# Nanobody mutations at the helix and sheet of an HMA domain

A binder at this site must cover both a helix and the adjoining β-strands, a surface where small and polar side chains lie among charges of both signs. The target is an HMA domain-containing protein from Actinomycetes, and the binder is a nanobody. All structures and binding outcomes here come from computation, not experiment.

Target sequence: MAEQTFSVDGLRCAGCVETVTNALTALQRVNSVAVDLDADGPSTVRISADVELTREQVQAALSGSGDFSVVGQG

Starting nanobody: QVQLVESGGGSVQAGGSLRLSCAASGVTSSYFSNGWFRQAPGKQREFVAAIFFISGRIYYADSVKGRFTITRDNAKNTMYLQMDSLKPEDTAVYYCNANIRDYDGRIYAYWGQGTQVTVSS

This is the structural model for those sequences.
């Protein structure tokens, strides 16, 4: 399966990357995550999974971990 | 290959204690995090506790703060969860999780098979 890319706003530091990564790897069928932190704008989050994740699934996972917003895909 | 084996689960009365262990093998690169999740029947898997290796921070779910303690023996590559003051709502299958940063810069998720914890009133 090809990797999905999401733009996520609200990540400001390494601690945010840790909590976001932890939340996303806990989703079912997620194999790996890569986060390219951009403290000045939306960060790029790349997710490899066995199923296609919806924007809503990703947003729900992140909302439990803090004030993070999925603002784009692709 | 990375393998995680949980042990220490069982049945206990409310107010009791259990200690879970998670022995890891096959880890050849850097830990990003090591933690515990749990899943009760008919519910989604929920976060319990984690140790993050870059920051050195330890996080607990609000529902277990003050009752559960996560630790790690680095020499044995083994993580523990001390569970005190157990409640019936702690009943679940507990899963060991290791998130490992590989040489490609990605964080890969690994899971154990789970160990049952049952807390009866």
């Amino acid at each position: 399966m090809a990797e999905q890319t999401f733009s996520v706003d609200g990540l400001r530091c390494a601690g945010c990357v840790e909590t976001v990564t932890n939340a996303l790897t806990a989703l079912q069928r997620v194999n790996s995550v890569a986060v390219d932190l951009d403290a000045d704008g939306p960060s790029t989050v790349r997710i490899s999974a066995d199923v296609e994740l919806t924007r809503e699934q990703v947003q729900a996972a992140l909302s439990g971990s803090g004030d993070f917003s999925v603002v784009g895909q692709g | 290959q990375v393998q995680l084996v949980e042990s220490g689960g069982g049945s206990v009365q409310a107010g009791g204690s259990l200690r879970l262990s998670c022995a890891a093998s096959g880890v050849t690169s850097s830990y990003f995090s090591n933690g515990w999740f749990r899943q009760a029947p008919g519910k989604q898997r929920e976060f319990v506790a984690a140790i993050f290796f870059i920051s050195g921070r330890i996080y607990y779910a609000d529902s277990v703060k003050g009752r559960f303690t996560i630790t790690r023996d680095n020499a044995k590559n083994t993580m523990y969860l001390q569970m005190d003051s157990l409640k019936p709502e702690d009943t679940a299958v507990y899963y060991c999780n290791a998130n490992i940063r590989d040489y490609d810069g990605r964080i890969y998720a690994y899971w154990g098979q789970g160990t049952q914890v049952t807390v009866s009133s």

Residues are numbered sequentially along each chain, without an antibody numbering scheme. Each trial mutates the parent sequence, meaning the best design up to that point, and is compared with it.

## Trial 1: R106W

Binder R106, in CDR3, forms a salt bridge with target E3, hydrogen-bonds to S32 and touches A34, while lying near the like-charged R46. With tryptophan here, the design ranks far better and becomes the parent sequence. W106 spreads across target E3, S32, V33, A34, R46, I47 and S48. Broad coverage of the strands, perhaps helped by relief of charge repulsion, appears to outweigh the lost polar bonds.

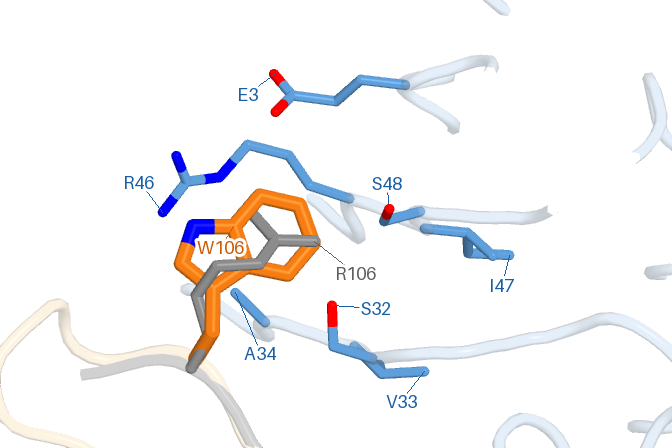
R106W, with the old side chain in gray, the new one in orange, and target residues including E3, S32, A34 and R46 in blue. The close-ups each come from a single predicted structure, whose polar contacts are dashed; the description keeps to bonds found in a majority of the models.

## Trial 2: W106E

Glutamate replaces the binder tryptophan that covers the target strands. The mutation is predicted to impair binding severely and is dropped. E106 bonds to target S32 and forms a salt bridge with R46, but sits near the acidic E3, and binder Y59 loses contact with target T19. Pairing with one charge while facing another seems a poor substitute for the ring.

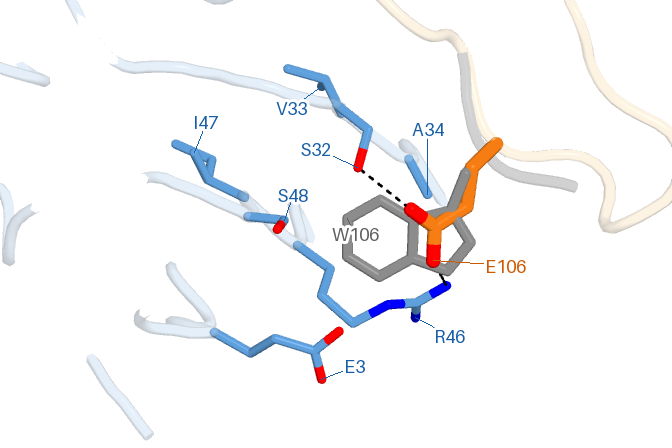
W106E beside target E3, S32 and R46.

## Trial 3: Y108V

Binder Y108, in CDR3, rests against target S32. Valine ranks better, and the mutation joins the parent sequence. V108 keeps that contact, while binder D104 gains a backbone hydrogen bond and a salt bridge to target R46. The benefit may be indirect, with the smaller, β-branched residue letting the loop settle against the sheet.

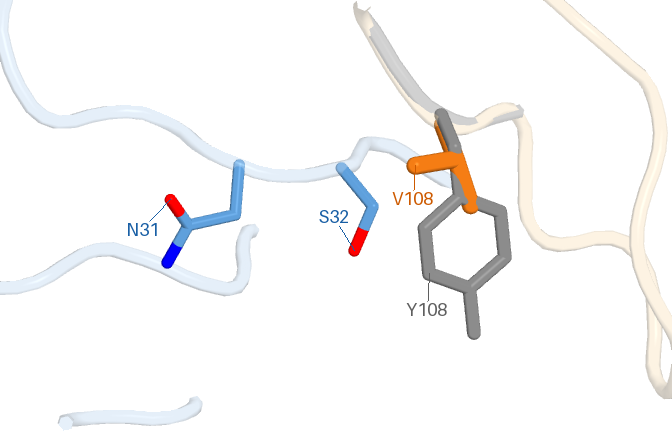
Y108V near target N31 and S32.

## Trial 4: A109P

Binder A109 touches target T25 and shares a backbone hydrogen bond with N31. Proline is predicted to be tolerated, without a gain, so alanine stays. P109 touches T25 and N31, but the hydrogen bond disappears, as does the contact of binder V108 with target S32. Proline lacks an amide hydrogen to donate, though its rigidity may compensate.

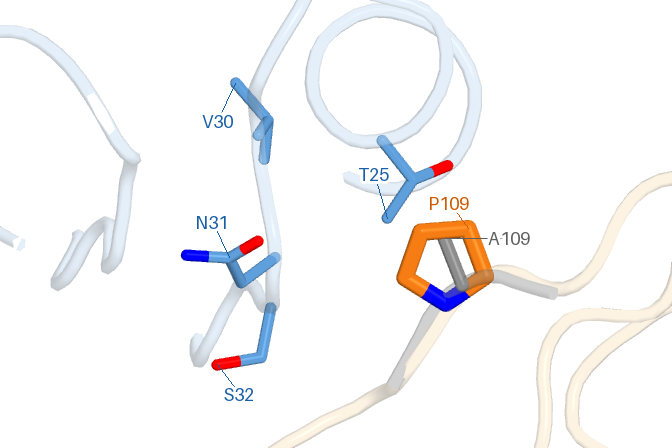
A109P near target T25, V30, N31 and S32.

## Trial 5: N99L

Binder N99, in CDR3, lies against target T25 and hydrogen-bonds to it. The leucine variant ranks about level with the parent sequence and is not adopted. L99 touches both T21 and T25 on the target helix, suggesting an even exchange of a hydrogen bond for nonpolar contact.

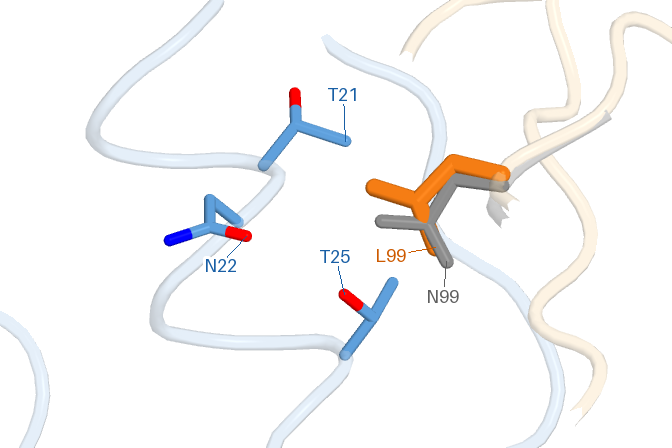
N99L beside target T21, N22 and T25.

## Trial 6: W106E

Glutamate again replaces binder W106 over the target strands, now with V108 present. The modelled interface deteriorates sharply, and tryptophan remains. E106 holds only a hydrogen bond to target S32. Binder D104 loses its bonds to target R46 and binder V108 leaves target S32, although binder I54 gains a backbone bond to target E18. The ring may therefore also help seat the surrounding loop.

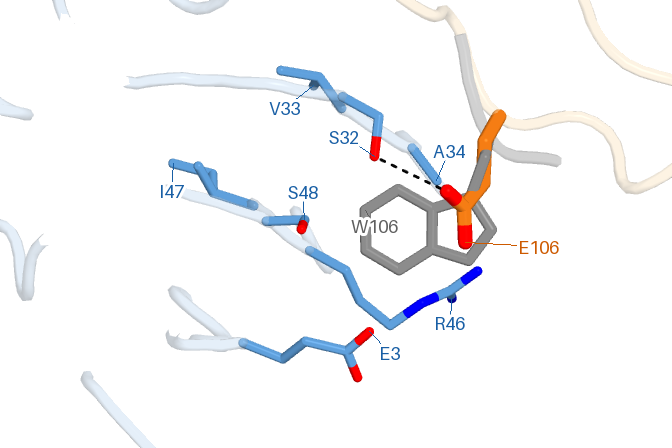
W106E with target S32, A34 and R46.

## Trial 7: S55L

Binder S55, in CDR2, hydrogen-bonds to target E18 through both backbone and side chain. Leucine is predicted to impair binding and is discarded. L55 keeps the backbone bond, and both it and binder I54 lean on E18. These nonpolar contacts probably cannot replace a hydroxyl that satisfies the carboxylate.

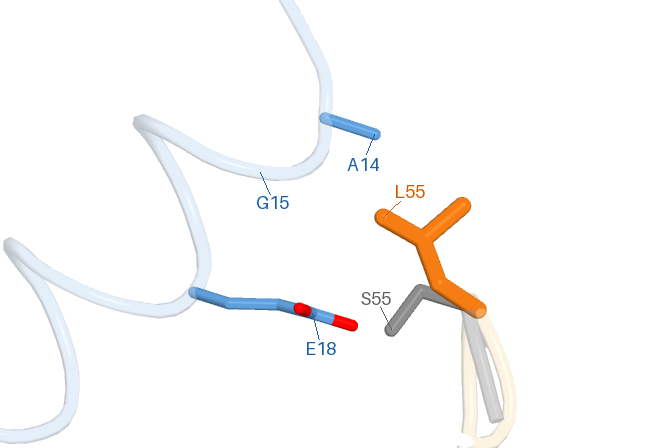
S55L near target A14, G15 and E18.

## Trial 8: Y59E

Binder Y59, in CDR2, lies against target T19. Glutamate is predicted to be advantageous and is carried into the parent sequence. E59 has no persistent contact with the target. However, binder R57 gains a salt bridge to target E18 and a hydrogen bond to the G15 backbone, and binder I54 gains a backbone bond to E18. Removing the ring may give R57 room to reach the helix, or the new charge may help orient it.

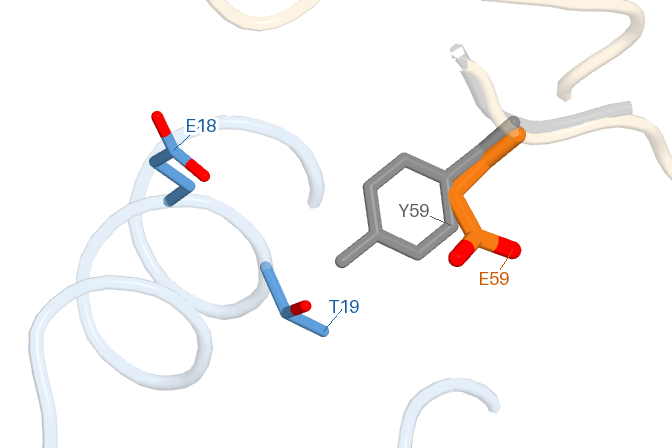
Y59E shown with target E18 and T19.

## Trial 9: F53Y

Binder F53, in CDR2, only grazes target E18. Tyrosine leaves the ranking essentially unchanged, so phenylalanine stays. Y53 makes the same marginal contact, and its hydroxyl apparently finds no target partner.

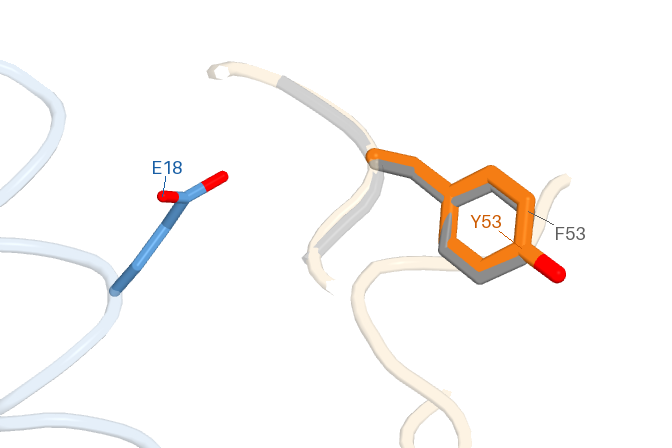
F53Y near target E18.

## Trial 10: A109P

Proline is tried again at binder A109, which touches target T25 and bonds to the N31 backbone, now with E59 present. Predicted binding stays about the same, and the parent sequence stands. P109 touches only T25, and binder V108 again loses target S32. The contacts do not explain why these losses carry no clear cost.

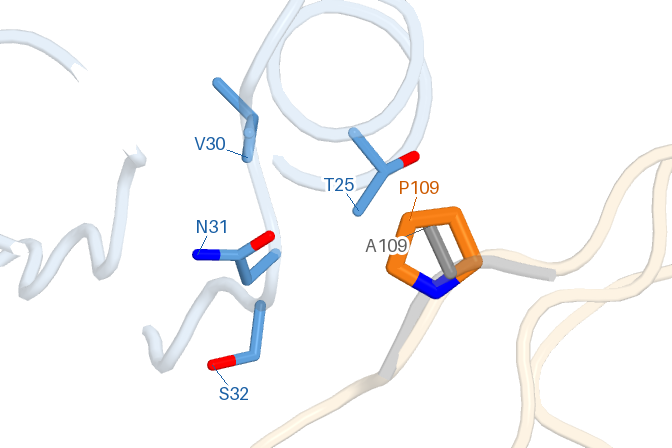
A109P with target T25, N31 and S32.

## Trial 11: W106N

Asparagine takes the place of binder W106, which spans the target strands from S32 to S48 and across to E3. This variant ranks worse and is set aside. N106 hydrogen-bonds to target R46, while binder D104 loses its backbone bond to R46 and binder V108 loses target S32. The penalty is milder than with glutamate, possibly because an amide avoids charge conflict, but it still covers far less than the ring.

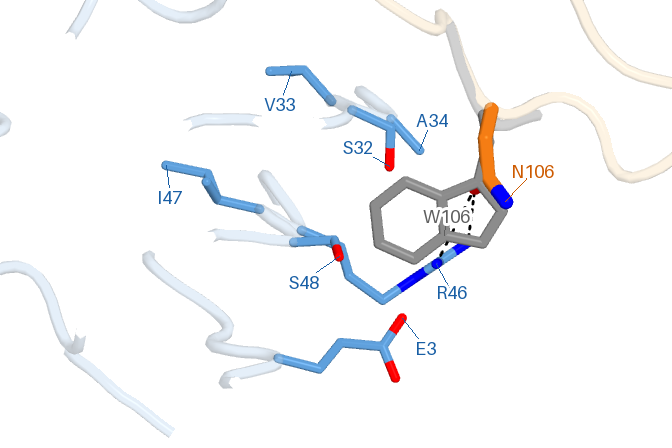
W106N beside target S32, A34 and R46.

## Trial 12: I54L

Binder I54, in CDR2, hydrogen-bonds to target E18 through its backbone. Leucine is predicted to be tolerated but brings no advantage, and is not kept. L54 preserves the bond and adds contact with target A14 and E18. Either aliphatic side chain seems able to support the backbone interaction.

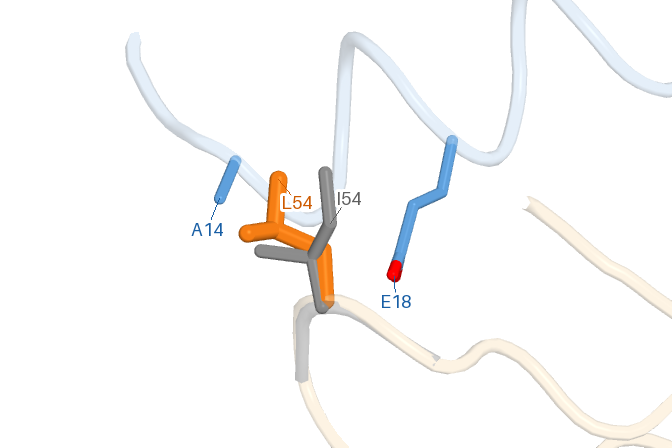
I54L near target A14 and E18.

## Trial 13: W106R

This mutation returns the starting arginine to binder position 106, where tryptophan lies across the target strands. The design ranks far worse, and W106 is retained. R106 recovers its bonds to target E3 and S32, along with its proximity to the positive R46. Binder D104 loses its backbone bond to R46, and binder V108 leaves target S32. Together, the variants suggest that aromatic coverage suits this patch better than either charge.

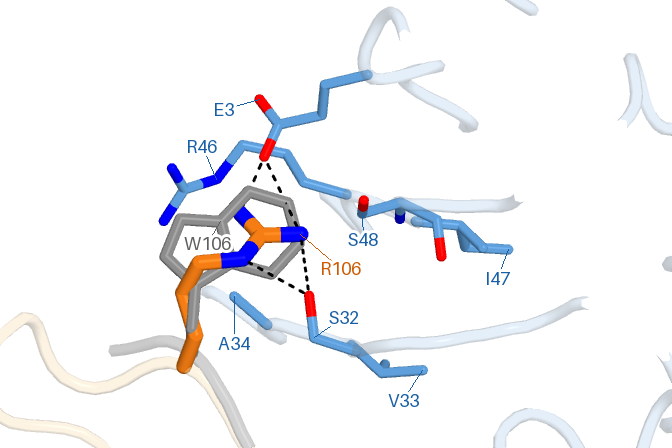
W106R beside target E3, S32 and R46.

## Trial 14: F53R

Arginine replaces binder F53, which is in marginal contact with target E18. The mutation is predicted to be damaging and is rejected. R53 forms no lasting target contact, despite the nearby acid. Interface contacts do not account for the decline, although the tolerance of tyrosine hints that a ring here supports the shape of CDR2.

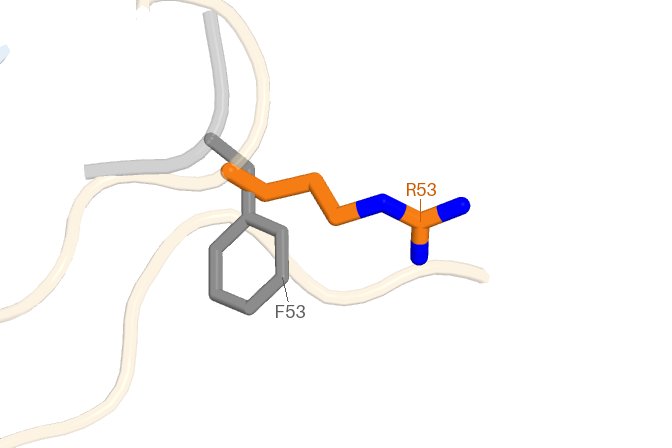
F53R, with no target residue close enough to be drawn.

## Trial 15: F52W

Binder F52, in CDR2, sits against target E18 and N22. With tryptophan, the modelled interface deteriorates greatly, so the parent sequence is unchanged. W52 touches E18 and T19 but not N22, and binder R57 loses its hydrogen bonds to target T19 and the G15 backbone. The larger ring probably intrudes on space that R57 needs.

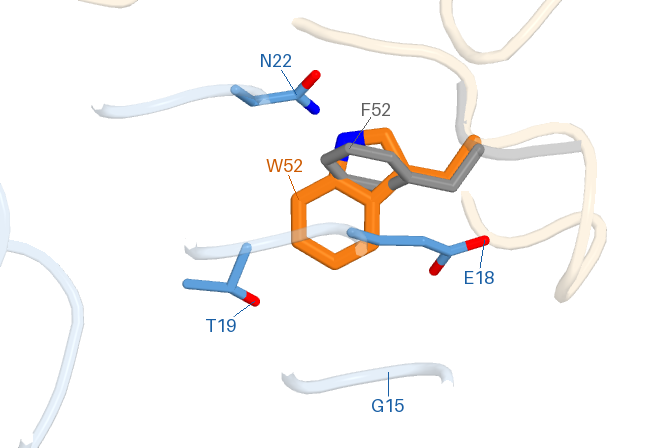
F52W near target G15, E18, T19 and N22.

## Trial 16: I54R

Arginine is introduced at binder I54, whose backbone bonds to target E18. A large loss of binding is predicted, and isoleucine stays. R54 merely brushes target A14, V17 and E18, with no salt bridge and without the backbone bond. Since leucine preserves that bond, the long, charged side chain may be disturbing the loop's placement.

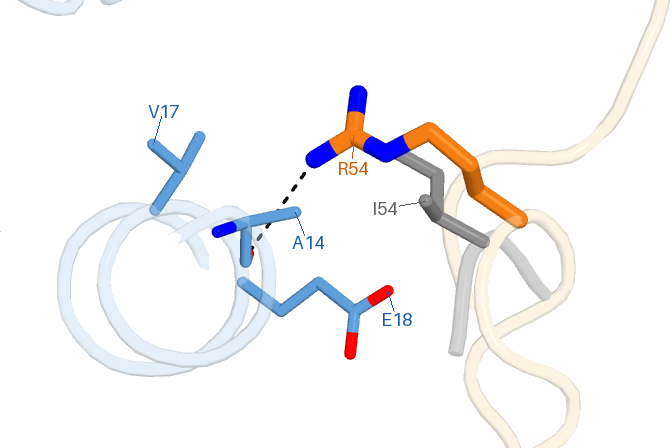
I54R near target A14, V17 and E18.

## Trial 17: R57P

Binder R57, in CDR2, forms a salt bridge with target E18 and hydrogen bonds to T19 and the G15 backbone. Proline ranks far worse and is not carried forward. P57 has no stable target contact, and the nanobody adopts a different pose. The lost polar bonds and proline's constraint on the backbone could both contribute.

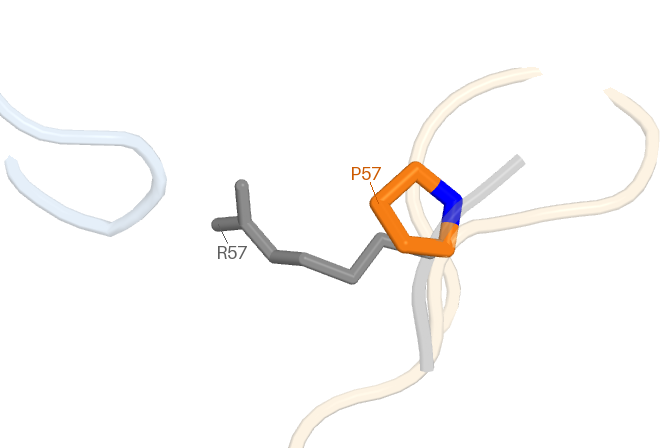
R57P, with the old binder laid onto the new pose and no target residue close enough to be drawn.

## Trial 18: F32Y

Binder F32, in CDR1, lies against target V17, E18 and T21. The tyrosine variant ranks much the same and is not adopted. Y32 keeps contact with E18 and T21 and hydrogen-bonds to the E18 backbone, but no longer touches V17. The gain and loss appear to cancel.

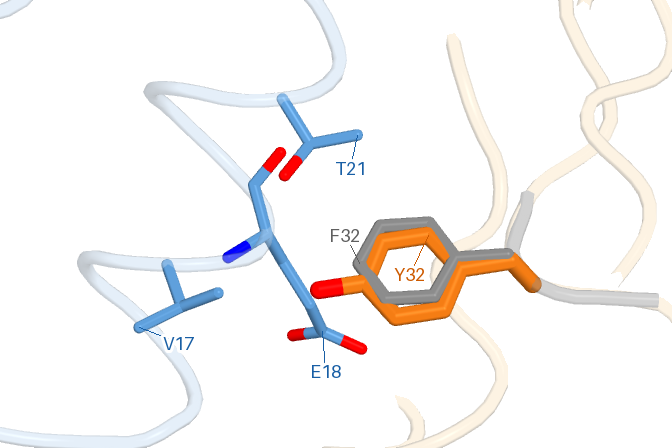
F32Y beside target V17, E18 and T21.

## The best design

The best design carries R106W + Y108V + Y59E. It ranks far better than the starting nanobody, and its interface is predicted with confidence.

Final nanobody: QVQLVESGGGSVQAGGSLRLSCAASGVTSSYFSNGWFRQAPGKQREFVAAIFFISGRIEYADSVKGRFTITRDNAKNTMYLQMDSLKPEDTAVYYCNANIRDYDGWIVAYWGQGTQVTVSS

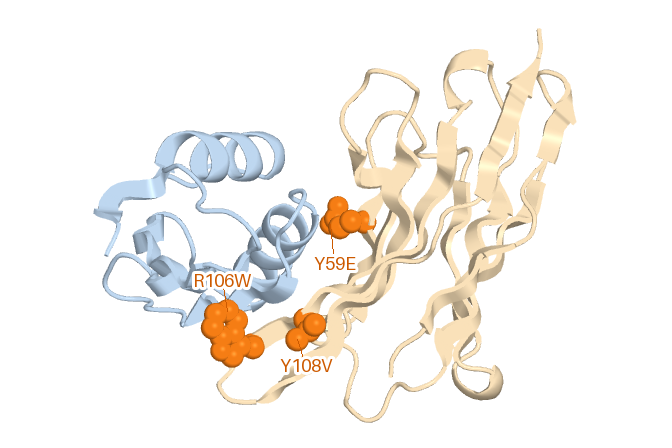
The whole final complex, with the target in pale blue, the binder in pale orange, and side chains that differ from the start as orange spheres.

## What the predictions favor at this site

On the target strands, the predictions favor a broad aromatic side chain at binder position 106. Tryptophan outranks arginine, glutamate and asparagine, even though each makes polar bonds. Nearby, valine is preferred to tyrosine at 108. Binder I107 and A109 pair with the backbone of target V33 and N31, although proline is tolerated at 109. Position 107 is untested, as are the framework residues F37, R45 and W111 that meet target A26.

On the helix, the predictions favor well-placed hydrogen-bond donors around target E18: arginine at binder 57, serine at 55 and the backbone of an aliphatic residue at 54. Phenylalanine suits binder 52, and glutamate is preferred to tyrosine at 59, apparently by helping R57 engage. Binder 32 and 53 accept phenylalanine or tyrosine, and 99 accepts asparagine or leucine.

The changes to avoid, by these predictions, are replacing W106 with a charged or small polar residue, enlarging F52 to tryptophan, exchanging S55 for leucine or R57 for proline, and placing arginine at 53 or 54, where a positive charge fails to pair with target E18.